A nanobody against a mixed-charge strand and turn on a MerR-family regulator

The target is a MerR family transcriptional regulator from Dermacoccaceae, shown here as a sequence that may be only one of its domains. MerR proteins are DNA-binding regulators of transcription. The site poses a mixed chemical problem: a strand and its turn offer a greasy leucine beside an arginine and an aspartate, while a nearby helix adds more positive charge and an isoleucine. A binder has to bury the greasy parts without leaving the charges unanswered.

Every structure here is a computed model, and whether a swap helps, hurts or changes nothing is likewise a computed judgement, not a measurement.

Target sequence: MSGIQHRTIADVVPVFGVSTKTIRNYIKQGIIPQPPVVTYGLRDVSVFPDDYIEESKRRLRERRNGTDGDG

The binder is a nanobody, a single antibody domain whose loops CDR1, CDR2 and CDR3 do most of the recognition. Its residues are numbered sequentially along the chain shown.

Starting binder sequence: QVQLQESGGGLVQAGGSLRLSCAASGSTPSINKRGWYRQAPGKEREFVAGIDRDGTPDYADSVKGRFTISRDNDTVYLQMNSLKPEDTAVYYCAASIRRRGVPYESTIYWGQGTQVTVSS

In the starting model, binder residues K33, Y37, F47, S96 and I108 gather around target L42. K33 and R98 form salt bridges with target D44, and E105 forms one with target R24. Binder V102, P103 and Y104 reach toward the target's helix and the far end of its strand. This design is the first parent.

The first variant carries A95P + R98N, both in CDR3. Predicted binding is weaker, and the parent stays. In the parent, A95 makes only slight contact with target L42, while R98 pairs with target D44. Asparagine has no charge to offer that aspartate, which may account for part of the loss, but the model gives no reliable placement for the variant and the two swaps cannot be separated.

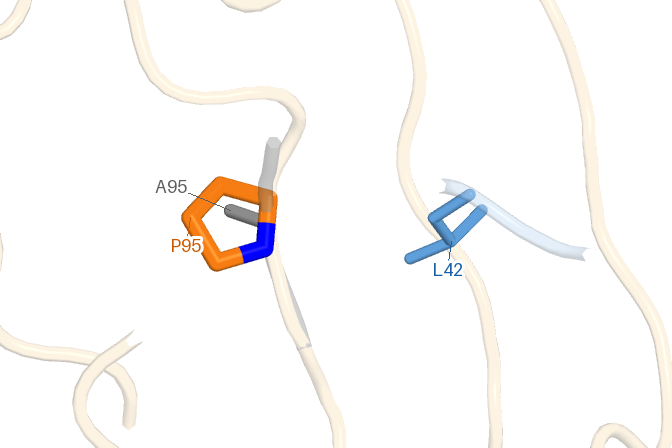
A95P beside target L42, with the variant laid onto the parent's pose; the old side chain is gray, the new one orange and the target blue. Dashes in these pictures mark polar contacts in a single prediction; the text counts only contacts that most of the models share.

The next variant combines R34P + G35L in CDR1 with G50E in CDR2 and R98Q in CDR3. Computed binding goes down, so the parent is kept. Binder R34, G35 and G50 each lie at the edge of target L42, and R98 again supplies the salt bridge to D44. Glutamine is polar but uncharged, so losing that charge pairing is one plausible cause among four swaps. The variant's own contacts cannot be read with confidence.

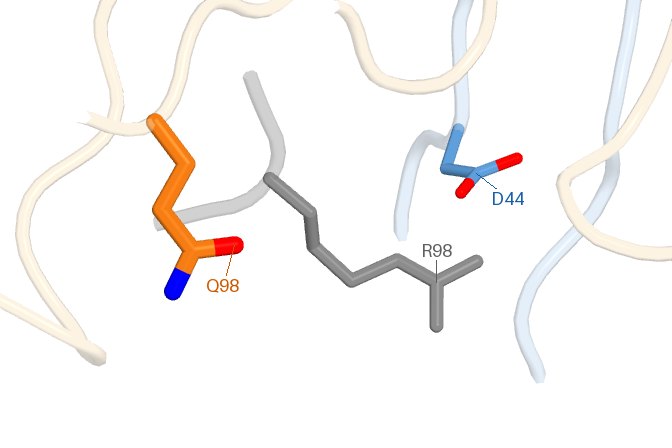
R98Q near target D44, with the variant laid onto the parent's pose.

K33Y is a single swap in CDR1, and with it the modelled interface deteriorates. The parent is retained. Binder K33 does two jobs there, lying against target L42 and forming a salt bridge with target D44. Tyrosine could still offer a surface to the leucine, but it has no positive charge for the aspartate, and that is the likely reason for the loss. No dependable pose exists to show what the tyrosine does instead.

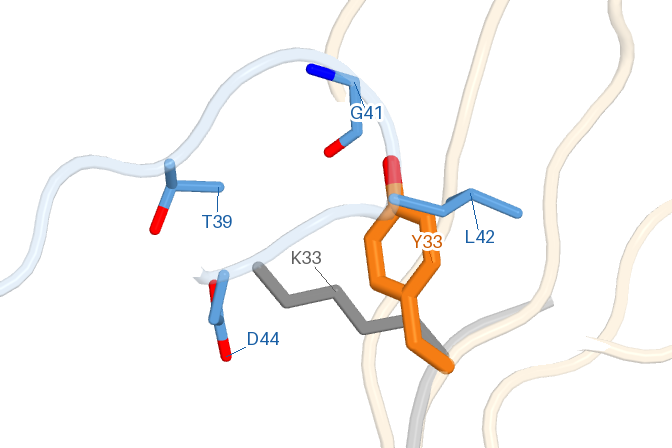
K33Y in the neighborhood of target T39, G41, L42 and D44, with the variant laid onto the parent's pose.

G50R places a long, charged side chain in CDR2, where the parent's glycine only grazes target L42. Predicted affinity is essentially unchanged, and the parent stays in place. The arginine does find new partners: it lies against target T39, and its side chain hydrogen-bonds to the backbone of target G41. These contacts bring no predicted gain, perhaps because holding a flexible side chain in place offsets them.

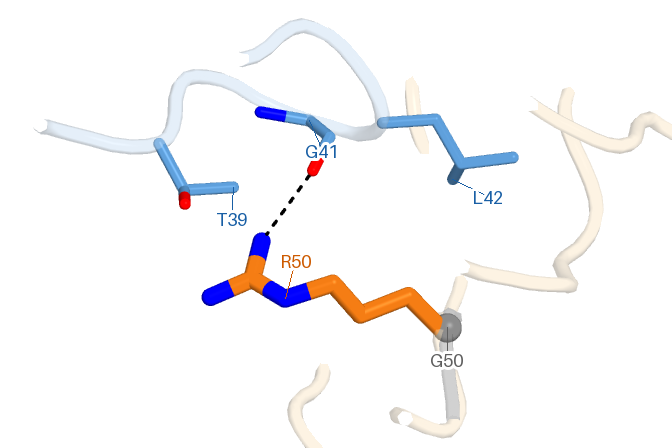
G50R beside target T39, G41 and L42.

Another variant joins N32E + G35F in CDR1 to R98E + S106T in CDR3. Predicted binding is weaker, and the parent is not replaced. Binder N32 sits near target D44, R98 pairs with it, and S106 hydrogen-bonds to it through both backbone and side chain while also touching target R43. Two new glutamates near an aspartate should repel it, a plain charge clash that may explain the result. The separate effects of phenylalanine and threonine remain unknown, since the model settles on no trustworthy arrangement.

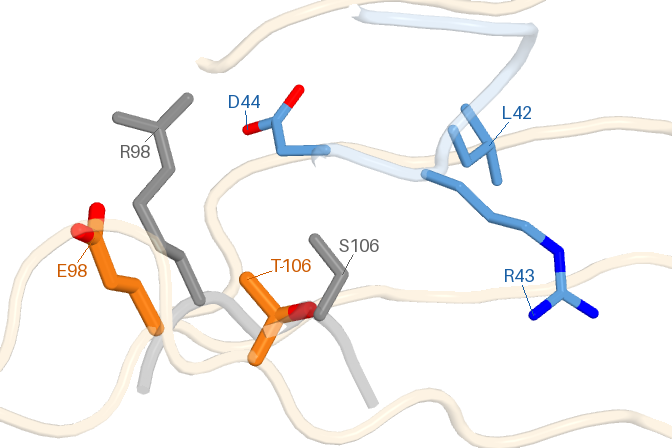
S106T and R98E near target L42, R43 and D44, with the variant laid onto the parent's pose.

V102G + Y104K changes two positions near the tip of CDR3. The modelled interface improves, and this variant becomes the parent. V102 had rested on target I27 and K28; G102 gives up that contact, and its backbone hydrogen-bonds to target Q34. Y104 had covered target V37 and bonded to S46 through its backbone; K104 keeps a backbone bond to S46, adds one to Q34, and lies against Q34 and V37. Binder P103 also moves from target I9 to I27. A smaller residue at 102 may let the loop settle closer to Q34, though the two swaps share the credit.

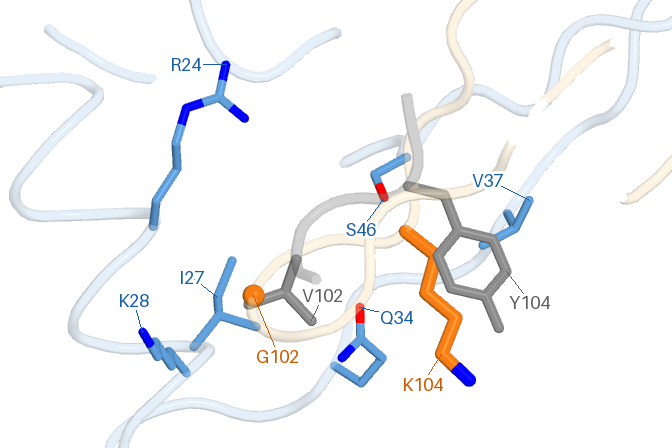
Y104K and V102G with target R24, I27, K28, Q34, V37 and S46.

I108L exchanges one greasy side chain for another of the same size at the base of CDR3. Predicted affinity decreases sharply, and the parent remains. Binder I108 packs against target L42 and R43. Leucine is just as greasy, so a loss of hydrophobic character cannot be the cause; the different branching may fit this setting poorly. With no reliable pose for the variant, the contacts do not settle the matter.

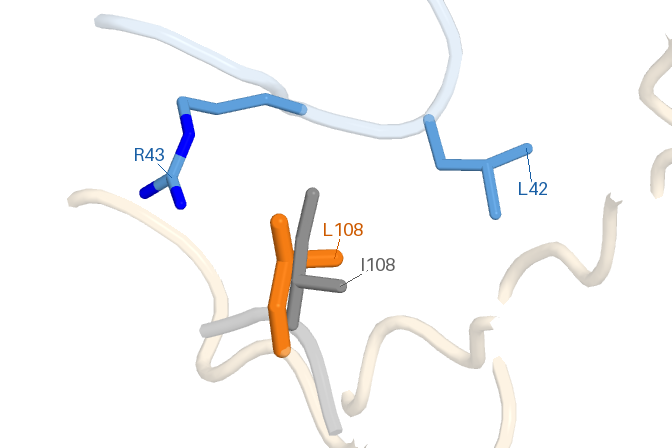
I108L against target L42 and R43, with the variant laid onto the parent's pose.

G35R + G102T alters CDR1 and the tip of CDR3 together. Computed binding falls a long way, leaving the parent unchanged. Binder G35 touches target L42 only lightly, whereas G102 makes its backbone hydrogen bond to target Q34. Both swaps replace a glycine with something bulkier, so crowding is a reasonable suspicion. The variant lacks a dependable placement, and either swap could be responsible.

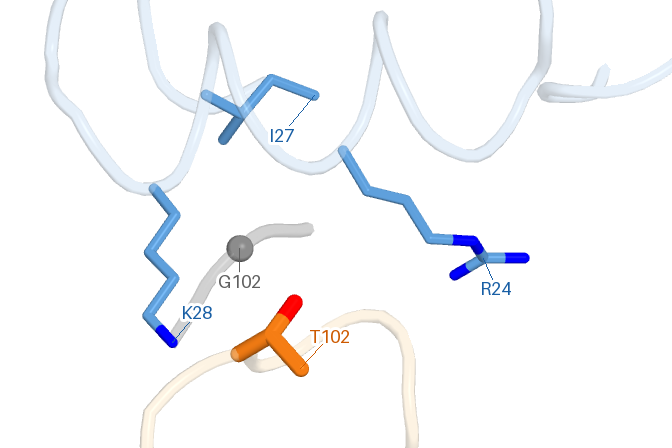
G102T near target R24, I27 and K28, with the variant laid onto the parent's pose.

G35A in CDR1 is tested with R98G + R99Q + I108V in CDR3. Predicted binding is far weaker, and the parent holds its place. The parent's R98 forms the salt bridge to target D44, R99 sits near target R24 despite their like charges, and I108 covers L42 and R43. Glycine removes the partner for D44 and valine offers less greasy surface than isoleucine, so several small losses may add up. Nothing here isolates one of them, and the variant's pose is uncertain.

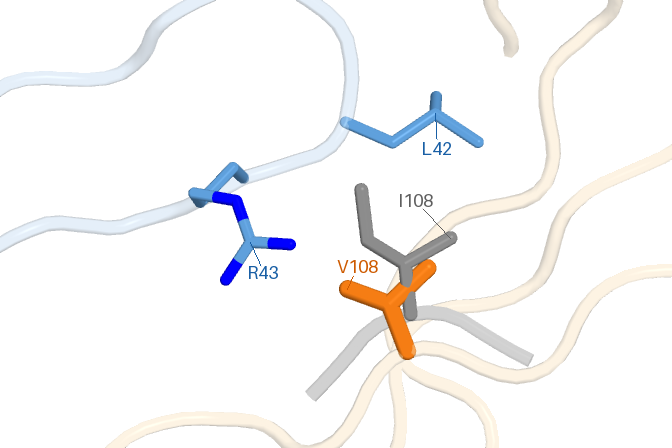
I108V against target L42 and R43, with the variant laid onto the parent's pose.

P103G + S106T is a pair within CDR3. The modelled interface deteriorates badly, and the parent carries on. Binder P103 packs against target R24, I27 and P35, while S106 holds target D44 through backbone and side-chain hydrogen bonds. Glycine has no side chain to cover that patch, which may contribute, but threonine arrives at the same time and no confident model shows how the loop responds.

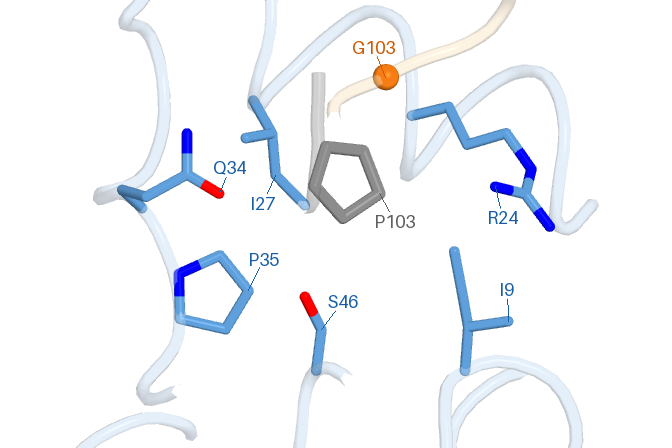
P103G near target I9, R24, I27, Q34, P35 and S46, with the variant laid onto the parent's pose.

D58R in CDR2 joins E105D + S106T + I108L in CDR3. Predicted binding is stronger, and this variant is the new parent. R58 comes near target T39 and G41, where D58 had no steady contact. D105 gives up the modelled salt bridge that E105 made with target R24 and instead packs against V45 and S46. T106 keeps the hydrogen bonds to D44, and L108 keeps the cover over L42 and R43. One loss is the backbone bond from K104 to S46. The shorter acid may sit better against the strand, but the gain belongs to the group.

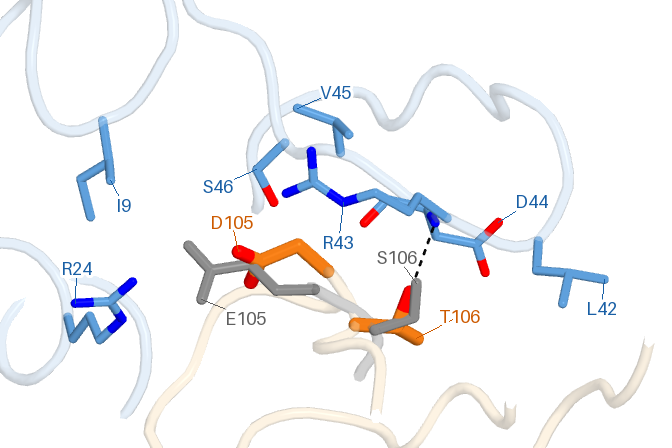
S106T and E105D with target R24, R43, D44, V45 and S46 among the residues drawn.

P103G now appears alone, on a parent that already carries D105, T106 and L108. Predicted affinity increases, and the variant becomes the parent. P103 had packed against target R24, I27 and P35; G103 only skims I27, Q34 and S46. In exchange, neighboring G102 trades its bond to Q34 for backbone hydrogen bonds with R24, and binder R99 now packs on R24. Glycine's greater flexibility may allow this rearrangement.

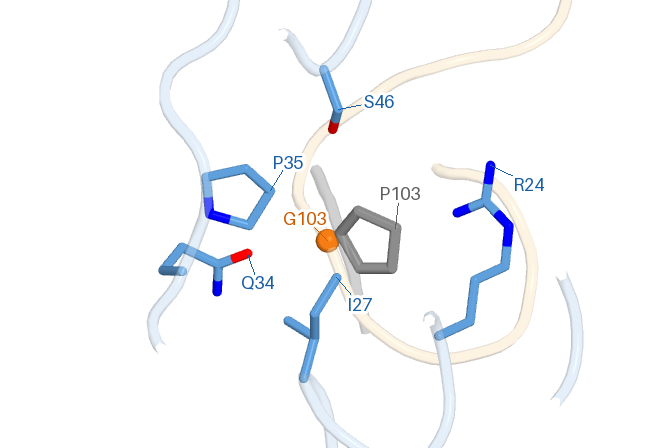
P103G with target R24, I27, Q34, P35 and S46.

R34D reverses a charge in CDR1. Computed binding drops steeply, and the parent stays. Binder R34 has only a light contact with target L42, so the visible contacts explain little. The swap does replace a positive charge with a negative one on a binder surface that faces target D44, and repulsion is a possible cause. The variant itself has no firm pose.

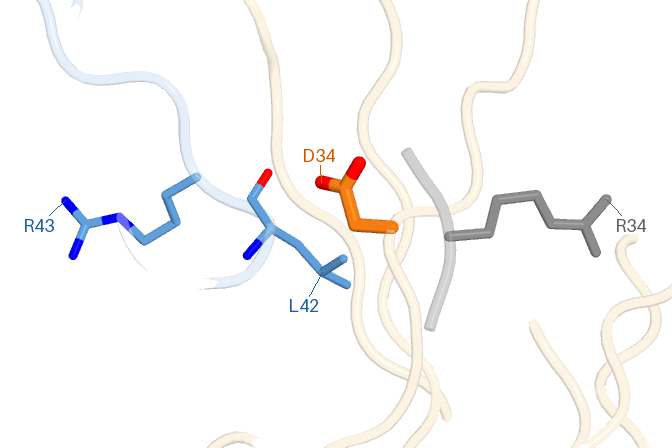
R34D near target L42 and R43, with the variant laid onto the parent's pose.

R34M removes the charge at the same CDR1 position but keeps a long side chain. Predicted binding is again much weaker, and the parent is kept. M34 touches target L42 as lightly as R34 did. The differences appear in CDR3: R99 loses its contact with target R24 and G102 loses its backbone pairing there, while K104 moves onto R24, D105 bonds through its side chain to the backbone of S46, and T106 packs on R43. The positive charge at 34 seems to matter, though its direct contacts do not show why.

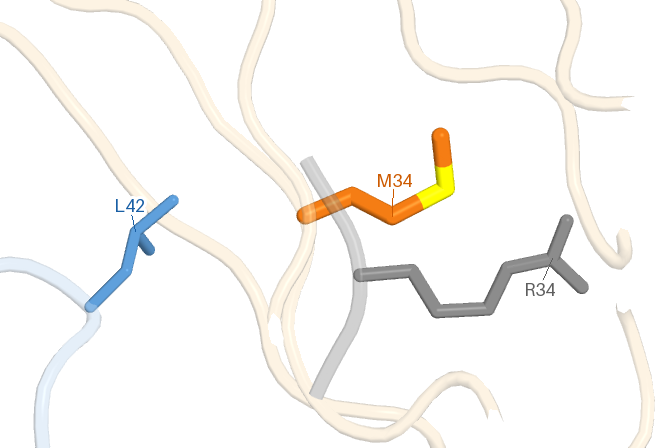
R34M beside target L42.

L108K puts a charge where CDR3 meets target L42 and R43. The modelled interface deteriorates severely, so the parent remains. L108 packs against both residues. Lysine brings a positive charge toward R43 and is a poor partner for a greasy leucine, which together offer a likely explanation, even without a reliable pose.

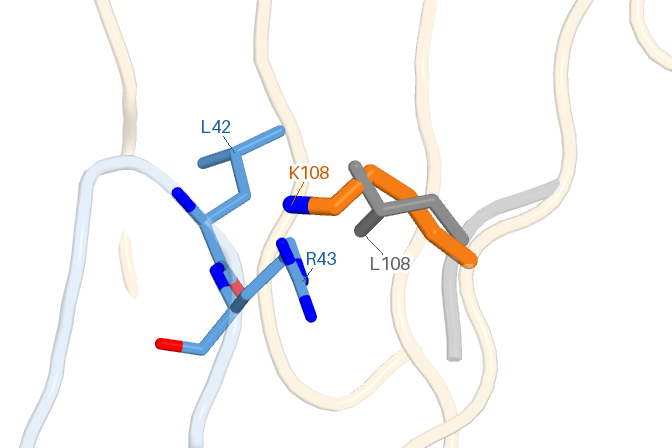
L108K against target L42 and R43, with the variant laid onto the parent's pose.

R34P + G102T combines a CDR1 swap with one at the tip of CDR3. Predicted affinity decreases greatly, and the parent is unchanged. R34 contributes its positive charge and a light touch on target L42, while G102 contributes backbone hydrogen bonds to target R24. Threonine's added bulk may disturb that close backbone approach, but proline removes the charge at 34 in the same variant, so the blame cannot be divided. No dependable pose is available.

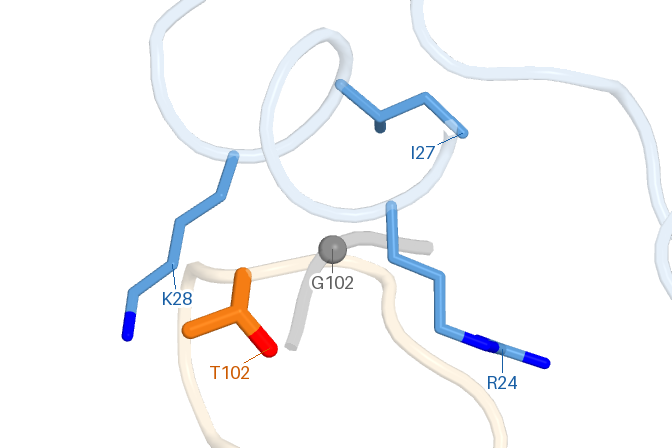
G102T near target R24, I27 and K28, with the variant laid onto the parent's pose.

The overall best design is therefore the one that carries V102G + Y104K + D58R + E105D + S106T + I108L + P103G. Its computed binding is far stronger than that of the starting nanobody, and its modelled interface is held with moderate confidence.

Final binder sequence: QVQLQESGGGLVQAGGSLRLSCAASGSTPSINKRGWYRQAPGKEREFVAGIDRDGTPRYADSVKGRFTISRDNDTVYLQMNSLKPEDTAVYYCAASIRRRGGGKDTTLYWGQGTQVTVSS

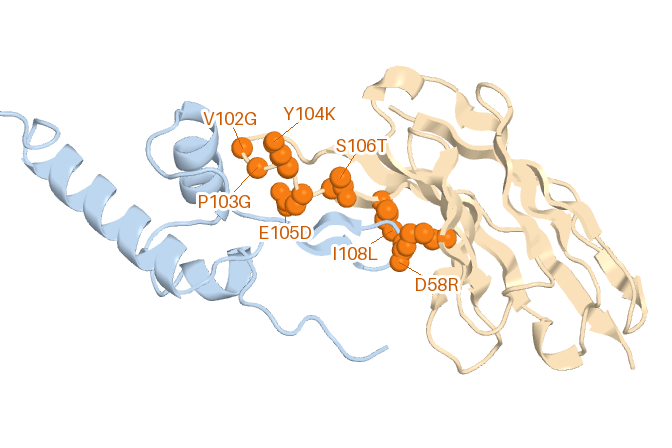
The whole final complex, with the target in pale blue, the binder in pale orange and the side chains that differ from the start as orange spheres.

What this target appears to want is a greasy center framed by well-matched charges. The predictions favor covering target L42 with binder Y37, F47 and an aliphatic residue at 108. Leucine serves there in the final design, yet the same leucine on an earlier parent is predicted to be much worse, so the choice depends on the surrounding loop. Lysine at 108 is best avoided.

Target D44 calls for positive charge and hydrogen bonds. The predictions favor keeping K33, whose replacement by tyrosine alone weakens computed binding, and a small hydroxyl residue at 106, where serine and threonine both make the needed bonds. They also favor R34, since proline, aspartate and methionine all accompany losses, although only the last two are tested alone. Every swap of R98 accompanies a loss, but always with other swaps, so keeping it is a cautious choice, and its salt bridge is not among the final model's listed contacts.

Near target R24, an acid at 105 suits the positive charge, and in the final model D105 forms a salt bridge with it while also packing on V45 and S46. Glycine at 102 lets the backbone come close, and threonine there fares badly in both combinations tried. Glycine at 103 helps only in the later setting, a reminder that a swap should be judged with its neighbors. At the edge, R58 hydrogen-bonds to the backbone of target G41 in the final model, but its own share of the gain is untested. Extra contact alone is no guarantee, as G50R shows: it adds bonds and surface without any predicted benefit.